A surface that mixes charged and greasy groups sets a binder a hard problem: every polar group it buries gives up water and needs a new partner, while nonpolar patches reward only a close fit. The site on this glutaredoxin family protein is such a surface, with a strand, a loop bearing a tryptophan, and neighboring helices dotted with acidic side chains. The binder was an antibody Fv, its VH and VL each numbered sequentially from the first residue. Nothing was tested at the bench, so all structures and binding effects are model predictions.

Target sequence: MVNAMASLTLYGRAWCHLCDDMRTALAPLLAEYGAQLEVIDIDADPSLEARYNDWVPVLVHEGVELCHYHLDEARVRAALAGHHATPPR

Starting design: VH: QVQLVQSGAEVKKPGSSVKVSCKASGGTYNIRNVGWVRQAPGQGLEWVGSVKDSRGGANYARKFQGRVTITADKSSNIAYMELTSLRFEDTAVYYCARFLFRMIITDDDILFIYFGVWGQGTTVTVSS VL: QSALTQPPSASGSPGQSVTISCTGTYNDIGRYDSVSWYQQHAGKVPKLMIFEVNKRASGVPDRFSGSKSGNTASLTVSGLQAEDEADYYCSSATNTDFPEVFGGGTKLTVL

In silico complex, binder last:
Amino acid sequence: MVNAMASLTLYGRAWCHLCDDMRTALAPLLAEYGAQLEVIDIDADPSLEARYNDWVPVLVHEGVELCHYHLDEARVRAALAGHHATPPR
Amino acid sequence: QVQLVQSGAEVKKPGSSVKVSCKASGGTYNIRNVGWVRQAPGQGLEWVGSVKDSRGGANYARKFQGRVTITADKSSNIAYMELTSLRFEDTAVYYCARFLFRMIITDDDILFIYFGVWGQGTTVTVSS
Amino acid sequence: QSALTQPPSASGSPGQSVTISCTGTYNDIGRYDSVSWYQQHAGKVPKLMIFEVNKRASGVPDRFSGSKSGNTASLTVSGLQAEDEADYYCSSATNTDFPEVFGGGTKLTVL
Repeated sequence: MVNAMASLTLYGRAWCHLCDDMRTALAPLLAEYGAQLEVIDIDADPSLEARYNDWVPVLVHEGVELCHYHLDEARVRAALAGHHATPPR
Repeated sequence: QVQLVQSGAEVKKPGSSVKVSCKASGGTYNIRNVGWVRQAPGQGLEWVGSVKDSRGGANYARKFQGRVTITADKSSNIAYMELTSLRFEDTAVYYCARFLFRMIITDDDILFIYFGVWGQGTTVTVSS
Repeated sequence: QSALTQPPSASGSPGQSVTISCTGTYNDIGRYDSVSWYQQHAGKVPKLMIFEVNKRASGVPDRFSGSKSGNTASLTVSGLQAEDEADYYCSSATNTDFPEVFGGGTKLTVL
């Protein structure tokens, strides 16, 4: 990617209400920062399912969890503004 | 190994109903990602609908709206497809299949869906 | 609501390459990399071969490949073998309503 376009990863499931809510809350932030979101079905990979089953949706940036269950807007803004992701609270 | 095992063959009269079951077993498979595809004799594959969530939601192909109900019971790992007001044209093999997805969201949502695991099929014959 | 168009048949001799086409609309094929290909031997259940246009499912030999140009997706079977004789279906799912659309199928005969 030219200009190191920011990319977030959402580990989720098909037909997951909390996953849908997090995607909806992310949409204006993605647009504001020109970032993309990849949504990965954890059921496609047994290791992802084992790791994330009890935590979905899990939002990750550059290998670091920003939040799970519900969006943490402040952490997402900090990560997208070019800072490294901060640890989850 | 994830497996999908379907209920046995059915012979039904026009105007009646059929309910086909699909049980998932093996691994940590979750029945939420099951869709139903049918194949009439000598014909191609036709999507019927898919479980949307375990609370009773589903998506249906337009031609089946109002006649099909797809449900899933997460506790037993069984999905069901019930088709009512059966017609001769509903004679087909009915498959359940597990779908997987990936989505990329930028300016547009990009959705990928594919069926990686298939049940053995259930033959439904509608005859008088 | 849209249909995917495949040729009803295709054929080739052992060792040759055969390409099966799947044509749809911009929304079905051209816009997204959402096409999958399924193989079905006579009397057997379908098997996923290719997903996301060009990715092989686990255990599928690399002589099966997929591609797309415009609104047409293609499945290519190289080094054709007798066991490749089967029906082949393309499919696509769009981002609205999540409907799955299948092509009409192509019967591949190995001469």

At the start, CDR-H3 lay along the target's strand, with VH M103 and I105 hydrogen bonding backbone to backbone with target V39 and L37. Each mutant was built on the best design so far, called the working design, and compared with it.

## Mutant 1: VH T28->N + N30->T + D53->L + I104->L

VH T28 and N30, in CDR-H1, had no lasting target contact. VH D53 in CDR-H2 grazed target W15, and VH I104 in CDR-H3 brushed target Q36, L37 and E38. Together the mutations were predicted to destabilize the complex severely, and they were dropped. No reliable pose emerged, so the damage could not be traced to any one of them.

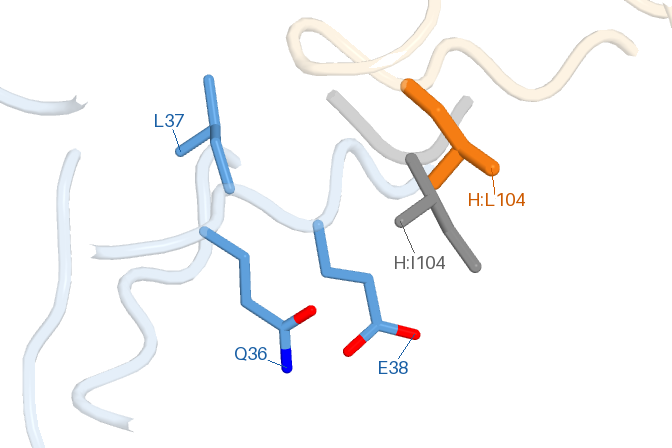
VH I104->L beside target Q36, L37 and E38, with the old side chain gray, the new one orange and the target's residues blue. The close-ups each come from a single predicted structure, whose polar contacts are dashed; a bond that most other predictions lack is treated as absent in the text.

## Mutant 2: VH I105->N

VH I105 packed against target L37 as well as pairing with its backbone. Predicted binding was far weaker with asparagine, and isoleucine stayed. The model could not place this mutant with any certainty. Asparagine can make the same backbone bonds, so the likely fault was a polar amide where a hydrocarbon had covered the target's leucine.

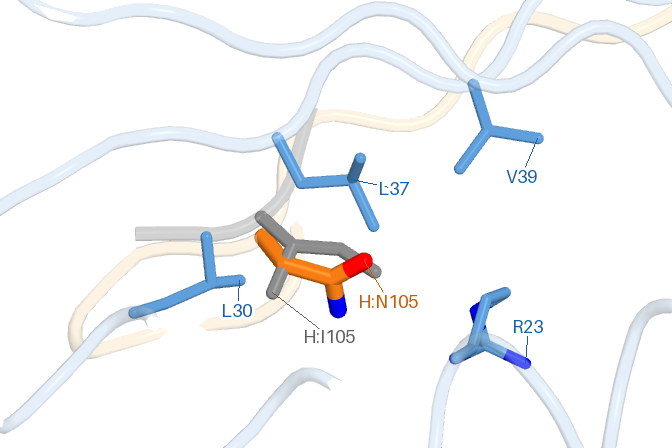
VH I105->N with target R23, L30, L37 and V39.

## Mutant 3: VH F101->Y

VH F101, in CDR-H3, rested against target R13, A14, V39 and D41 and made a backbone hydrogen bond to D41. Adding one hydroxyl was predicted to destabilize the complex greatly, and it was rejected. There was no trustworthy pose to inspect, but a ring this enclosed may have had neither room for a hydroxyl nor a partner for it.

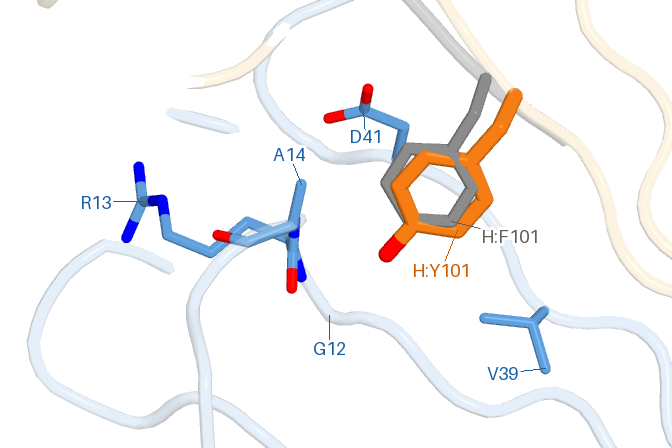
VH F101->Y among target G12, R13, A14, V39 and D41.

## Mutant 4: VH R102->G

Next along the loop, VH R102 formed a salt bridge with target E38. Glycine made predicted binding much weaker, so arginine was retained. The binding mode became uncertain. Glycine removes the charge pair and also loosens the backbone just beside the strand pairing, and either could have been responsible.

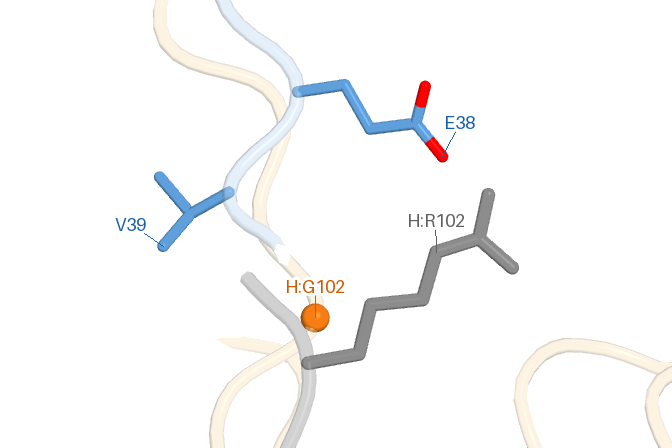
VH R102->G near target E38 and V39.

## Mutant 5: VH I110->R

VH I110 lay farther along CDR-H3, with no steady hold on the target. Arginine here was predicted to stabilize the complex, and the mutant became the working design. The new side chain found no steady partner either, so contacts did not explain the gain. Added positive charge may have suited the acidic site from a distance.

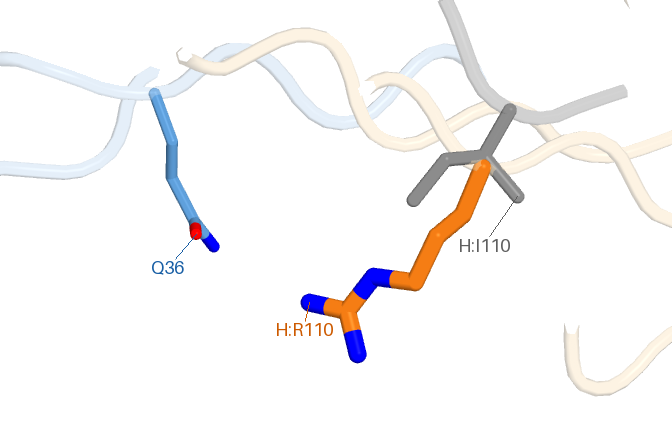
VH I110->R and target Q36.

## Mutant 6: VH R98->K

VH R98, at the base of CDR-H3, only just reached target D43. With lysine, predicted binding was weaker, and the mutation was set aside. Lysine kept both the charge and the faint contact. That suggested a role for arginine's flat guanidinium group, which can donate hydrogen bonds in several directions.

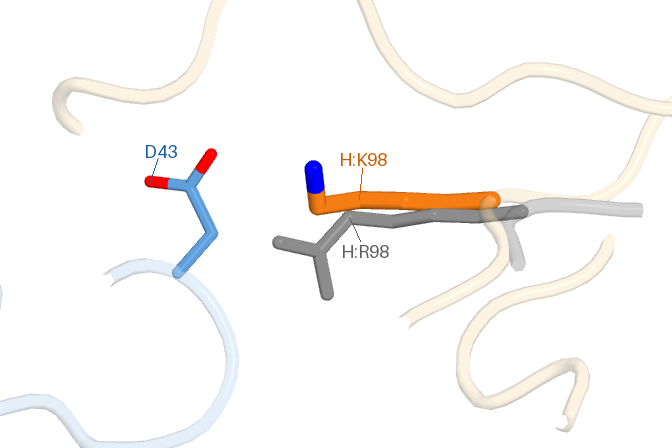
VH R98->K next to target D43.

## Mutant 7: VL N95->D

VL N95, in CDR-L3, made no persistent contact with the target. Predicted binding was essentially unchanged, and the working design kept asparagine. Aspartate also stayed clear of the target, although VH I104 now packed against target E38. This position was probably too remote for its charge to matter much.

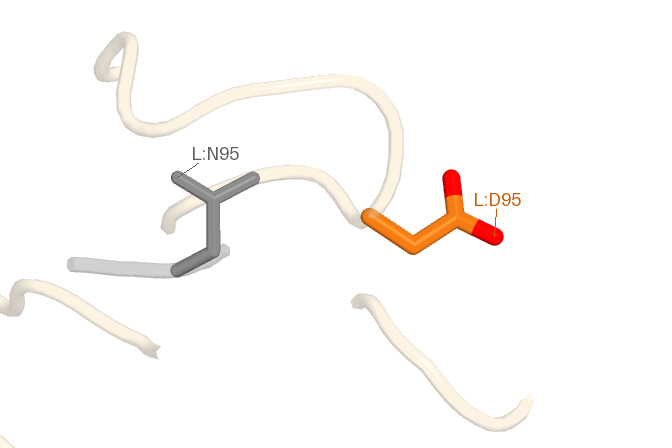
VL N95->D, with the old binder laid onto the new pose and no target residue close enough to draw.

## Mutant 8: VH R32->S + N33->K + R55->G + T106->R

In CDR-H1, VH R32 leaned on target W15 close to the like charge of target R13, and VH N33 hydrogen bonded to target D41. VH R55 skimmed target W15 and H17, while VH T106 packed against target Q36. A large destabilization of the complex was predicted, and the set was discarded. No dependable pose was found. Several contacts were at stake at once, and any relief from charge repulsion at VH 32 was evidently not enough.

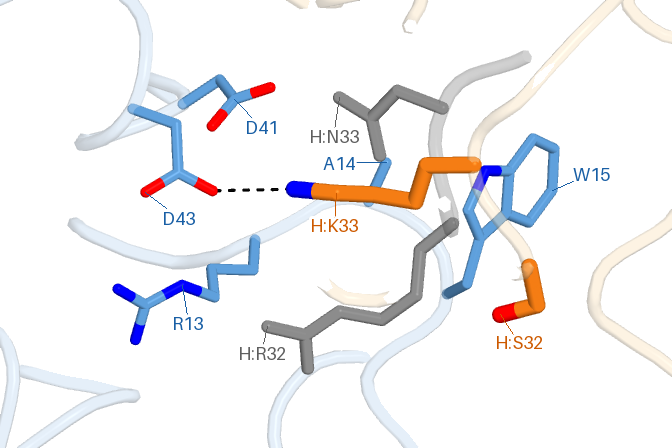
VH N33->K + R32->S with target R13, A14, W15, D41 and D43.

## Mutant 9: VH R55->Y + L100->V + R102->Y + I105->L

VH R55 lightly touched target W15 and H17, and VH L100 packed against target D43 and A44. VH R102 held target E38 by packing and a salt bridge, and VH I105 paired with and covered target L37. Predicted binding fell sharply, so none of these was kept. The model settled on no clear pose. Tyrosine, like glycine earlier, could not supply the salt bridge at VH 102, but the other mutations may have contributed as much.

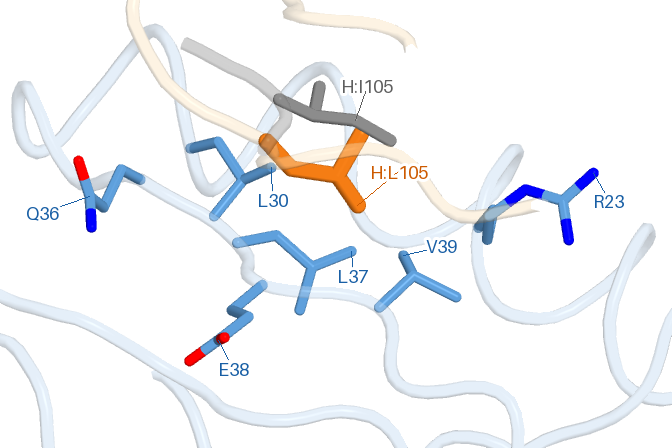
VH I105->L, the mutant laid onto the earlier design's pose, with target R23, L30 and Q36 to V39.

## Mutant 10: VH I104->H

VH I104 made only glancing contact with target Q36, L37 and E38. Histidine was predicted to be strongly destabilizing to the complex and was not adopted. The pose was no longer well defined, a heavy price for so light a contact. Isoleucine's β-branched side chain favors an extended backbone, so it may have held VH M103 and I105 in shape for strand pairing. That would also fit mutant 1, where leucine removed the branch at the β-carbon.

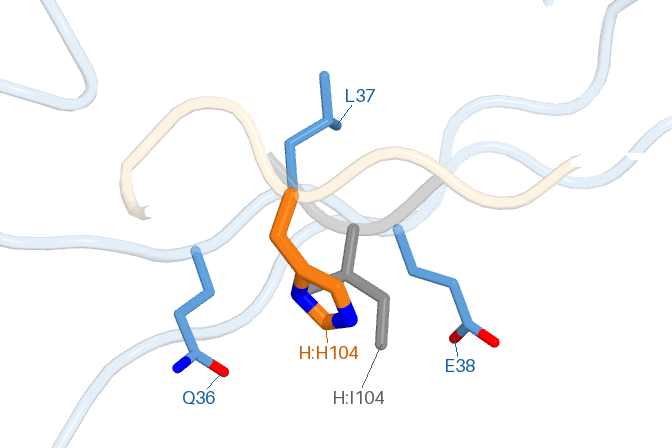
VH I104->H beside target Q36, L37 and E38.

## Mutant 11: VH Y114->R

VH Y114, near the end of CDR-H3, had no regular contact with the target. Predicted binding was stronger with arginine, which joined VH R110 in the working design. It merely grazed target A44, too little to account for the improvement. Attraction to acidic residues in that region, such as target D43, was a plausible cause, though this arginine formed no salt bridge.

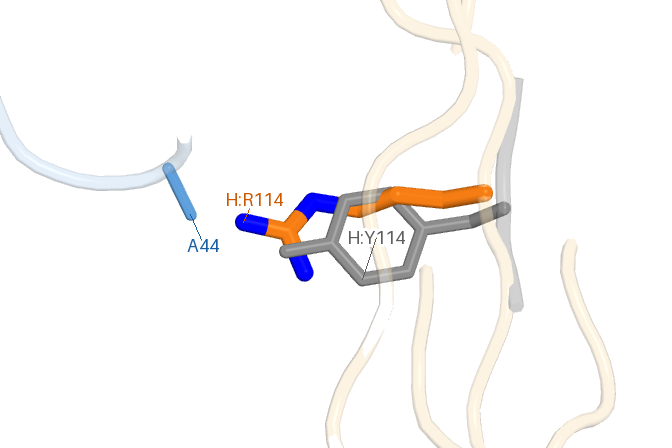
VH Y114->R near target A44.

## Mutant 12: VH R32->N + R55->Q + G56->M + I104->W

VH R32 now packed against target R13 and W15, despite sharing R13's charge. VH R55 and G56 brushed target H17 and W15 respectively, and VH I104 lay against target E38. The combination left predicted binding far weaker and was abandoned.

Yet the new contacts looked respectable. VH N32 and M56 packed against target W15, VH Q55 hydrogen bonded to target H17, and VH W104 covered target Q36 and E38. Losing two positive charges or the β-branch at VH 104 may have outweighed them, though the causes could not be separated.

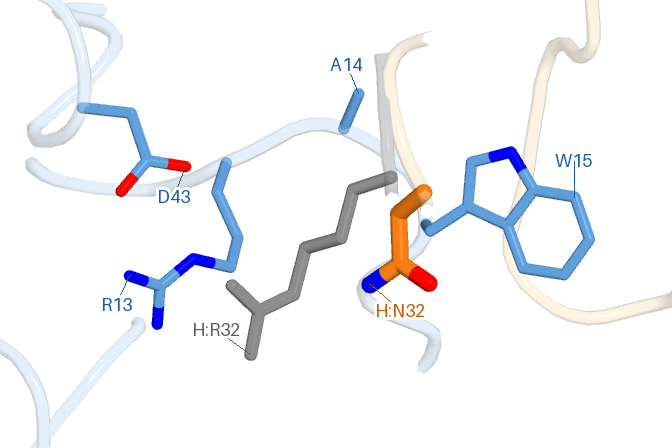
VH R32->N with target R13, A14, W15 and D43.

## Mutant 13: VH I31->V + R32->N + S54->N + R114->Y

VH I31 had no stable target contact, VH R32 lay against target R13 and W15, and VH R114 grazed target A44. VH S54, in CDR-H2, nestled against target W15, C16 and H17 and hydrogen bonded to target D20. These mutations were predicted to destabilize the complex greatly, and the working design stood.

VH V31 remained out of contact, and VH Y114 still grazed A44. VH N32 packed against W15 and made a backbone hydrogen bond to it, while VH N54 kept only W15. Undoing mutant 11 probably explained part of the loss, and another arginine had gone from VH 32.

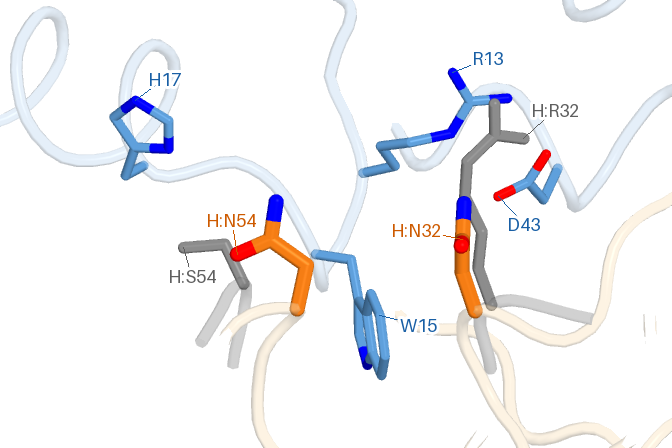
VH S54->N + R32->N, the old binder laid onto the new pose, with target R13, W15, H17 and D43.

## Mutant 14: VH R114->F

VH R114 had just its slight contact with target A44. Phenylalanine gave weaker predicted binding, so arginine remained. The ring did pack against A44, and the interface shifted: VH R98 gained a salt bridge to target D43, VH N30 packed against target W15, and VH L100 against target D41. Meanwhile VH R32 left target R13, and VH N33 lost its hydrogen bond to D41. With both aromatic residues trailing arginine, charge seemed more useful here than packing.

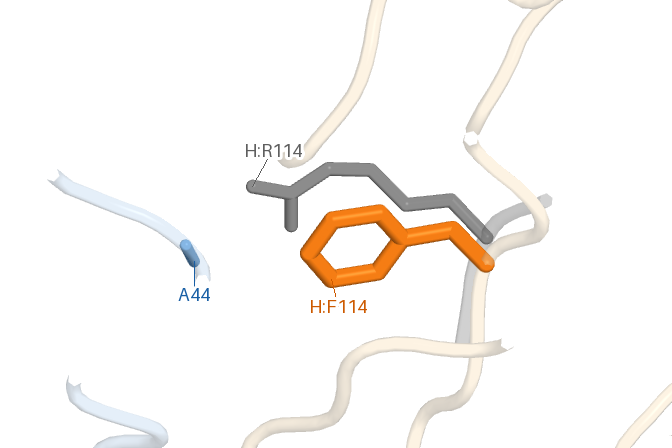
VH R114->F beside target A44.

## Mutant 15: VH S54->T

VH S54 fitted against target W15, C16 and H17, with a hydrogen bond to target D20. Threonine was predicted to leave the stability of the complex about the same, and serine was kept. Only the W15 contact survived, but VH R32 gained a salt bridge to target D43 and VH M103 packed against target R23. Either these gains compensated, or serine's other contacts were worth less than they looked.

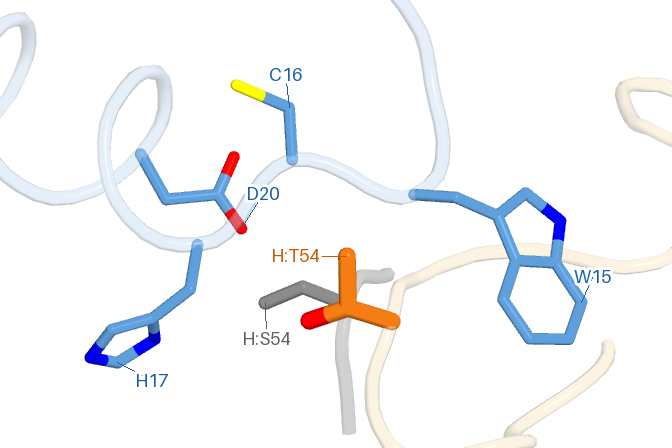
VH S54->T with target W15, C16, H17 and D20.

## Mutant 16: VH T28->K + VL A57->P + VL T94->L + VL E100->I

VH T28 lay at the fringe of target E49. VL A57 in CDR-L2, and VL T94 and E100 in CDR-L3, had no sustained target contact. The set was predicted to stabilize the complex, and all of it entered the working design.

VH K28 still only skimmed E49, the VL positions stayed out of contact, and VH R98 lost a hydrogen bond to the backbone of target D43. Contacts therefore offered no explanation. Adding lysine and removing glutamate made the binder more positive again, but no single mutation could be credited.

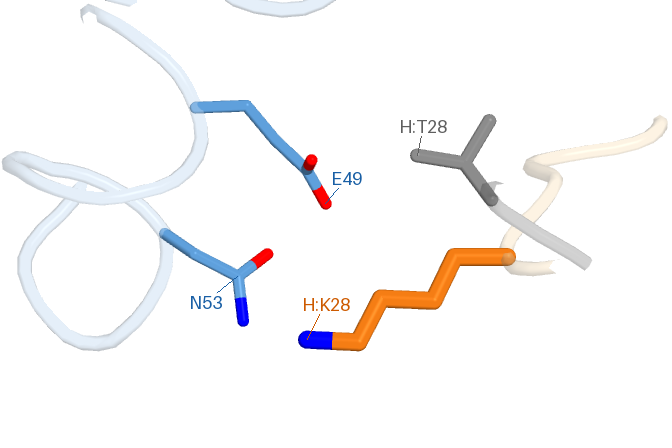
VH T28->K near target E49 and N53.

## Mutant 17: VH R98->A

VH R98 was in only marginal contact with target D43. Shortening it to alanine was predicted to destabilize the complex, and arginine was retained. Alanine no longer made steady contact with the target. Since lysine had also fallen short, arginine's shape and hydrogen bonding probably mattered beyond its charge, whether toward D43 or in supporting the loop.

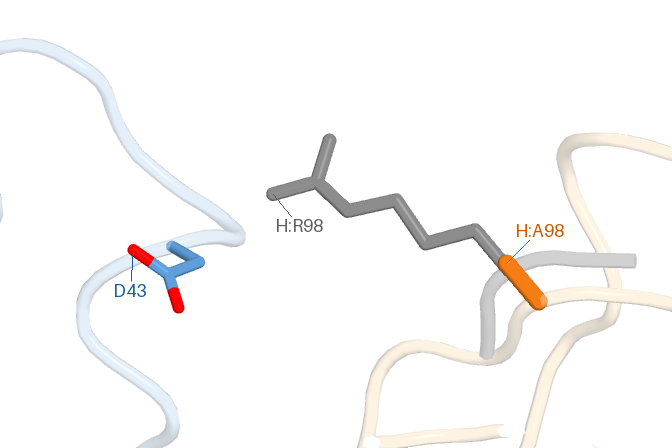
VH R98->A and target D43.

## The resulting design

The best design was mutant 16, carrying VH T28->K + I110->R + Y114->R and VL A57->P + T94->L + E100->I. Its predicted binding was far stronger than the starting design's, and its interface was modelled with confidence.

Final design: VH: QVQLVQSGAEVKKPGSSVKVSCKASGGKYNIRNVGWVRQAPGQGLEWVGSVKDSRGGANYARKFQGRVTITADKSSNIAYMELTSLRFEDTAVYYCARFLFRMIITDDDRLFIRFGVWGQGTTVTVSS VL: QSALTQPPSASGSPGQSVTISCTGTYNDIGRYDSVSWYQQHAGKVPKLMIFEVNKRPSGVPDRFSGSKSGNTASLTVSGLQAEDEADYYCSSALNTDFPIVFGGGTKLTVL

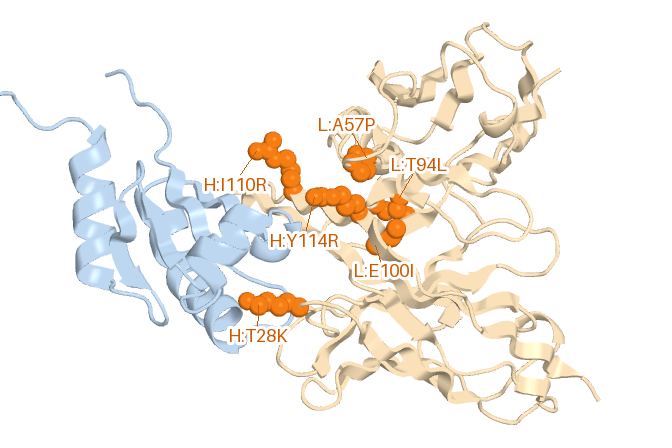
The whole final complex, with the target pale blue, the binder pale orange and side chains that differ from the start as orange spheres.

## What this target wants

The predictions favored an extended CDR-H3 paired with the target's strand through VH M103 and I105. Along it they favored phenylalanine at VH 101 against target R13, A14, V39 and D41, arginine at VH 102 for target E38, and isoleucine at VH 104 and 105. Arginine was also preferred at VH 98, near target D43.

Around this core, VH N33 bonded to target D41, VH L100 covered D43 and A44, and VH T106 met Q36. VH R32, V51 and S54 gathered around target W15, and VH R55 formed a salt bridge with target D21. These roles were less well tested, although VH 54 accepted serine or threonine.

Predicted gains came at the periphery, most clearly from arginine at VH 110 and 114. The predictions argued against a hydroxyl on the VH 101 ring, glycine at VH 102, histidine at VH 104, a polar amide at VH 105, and trading the VH 114 charge for aromatic packing.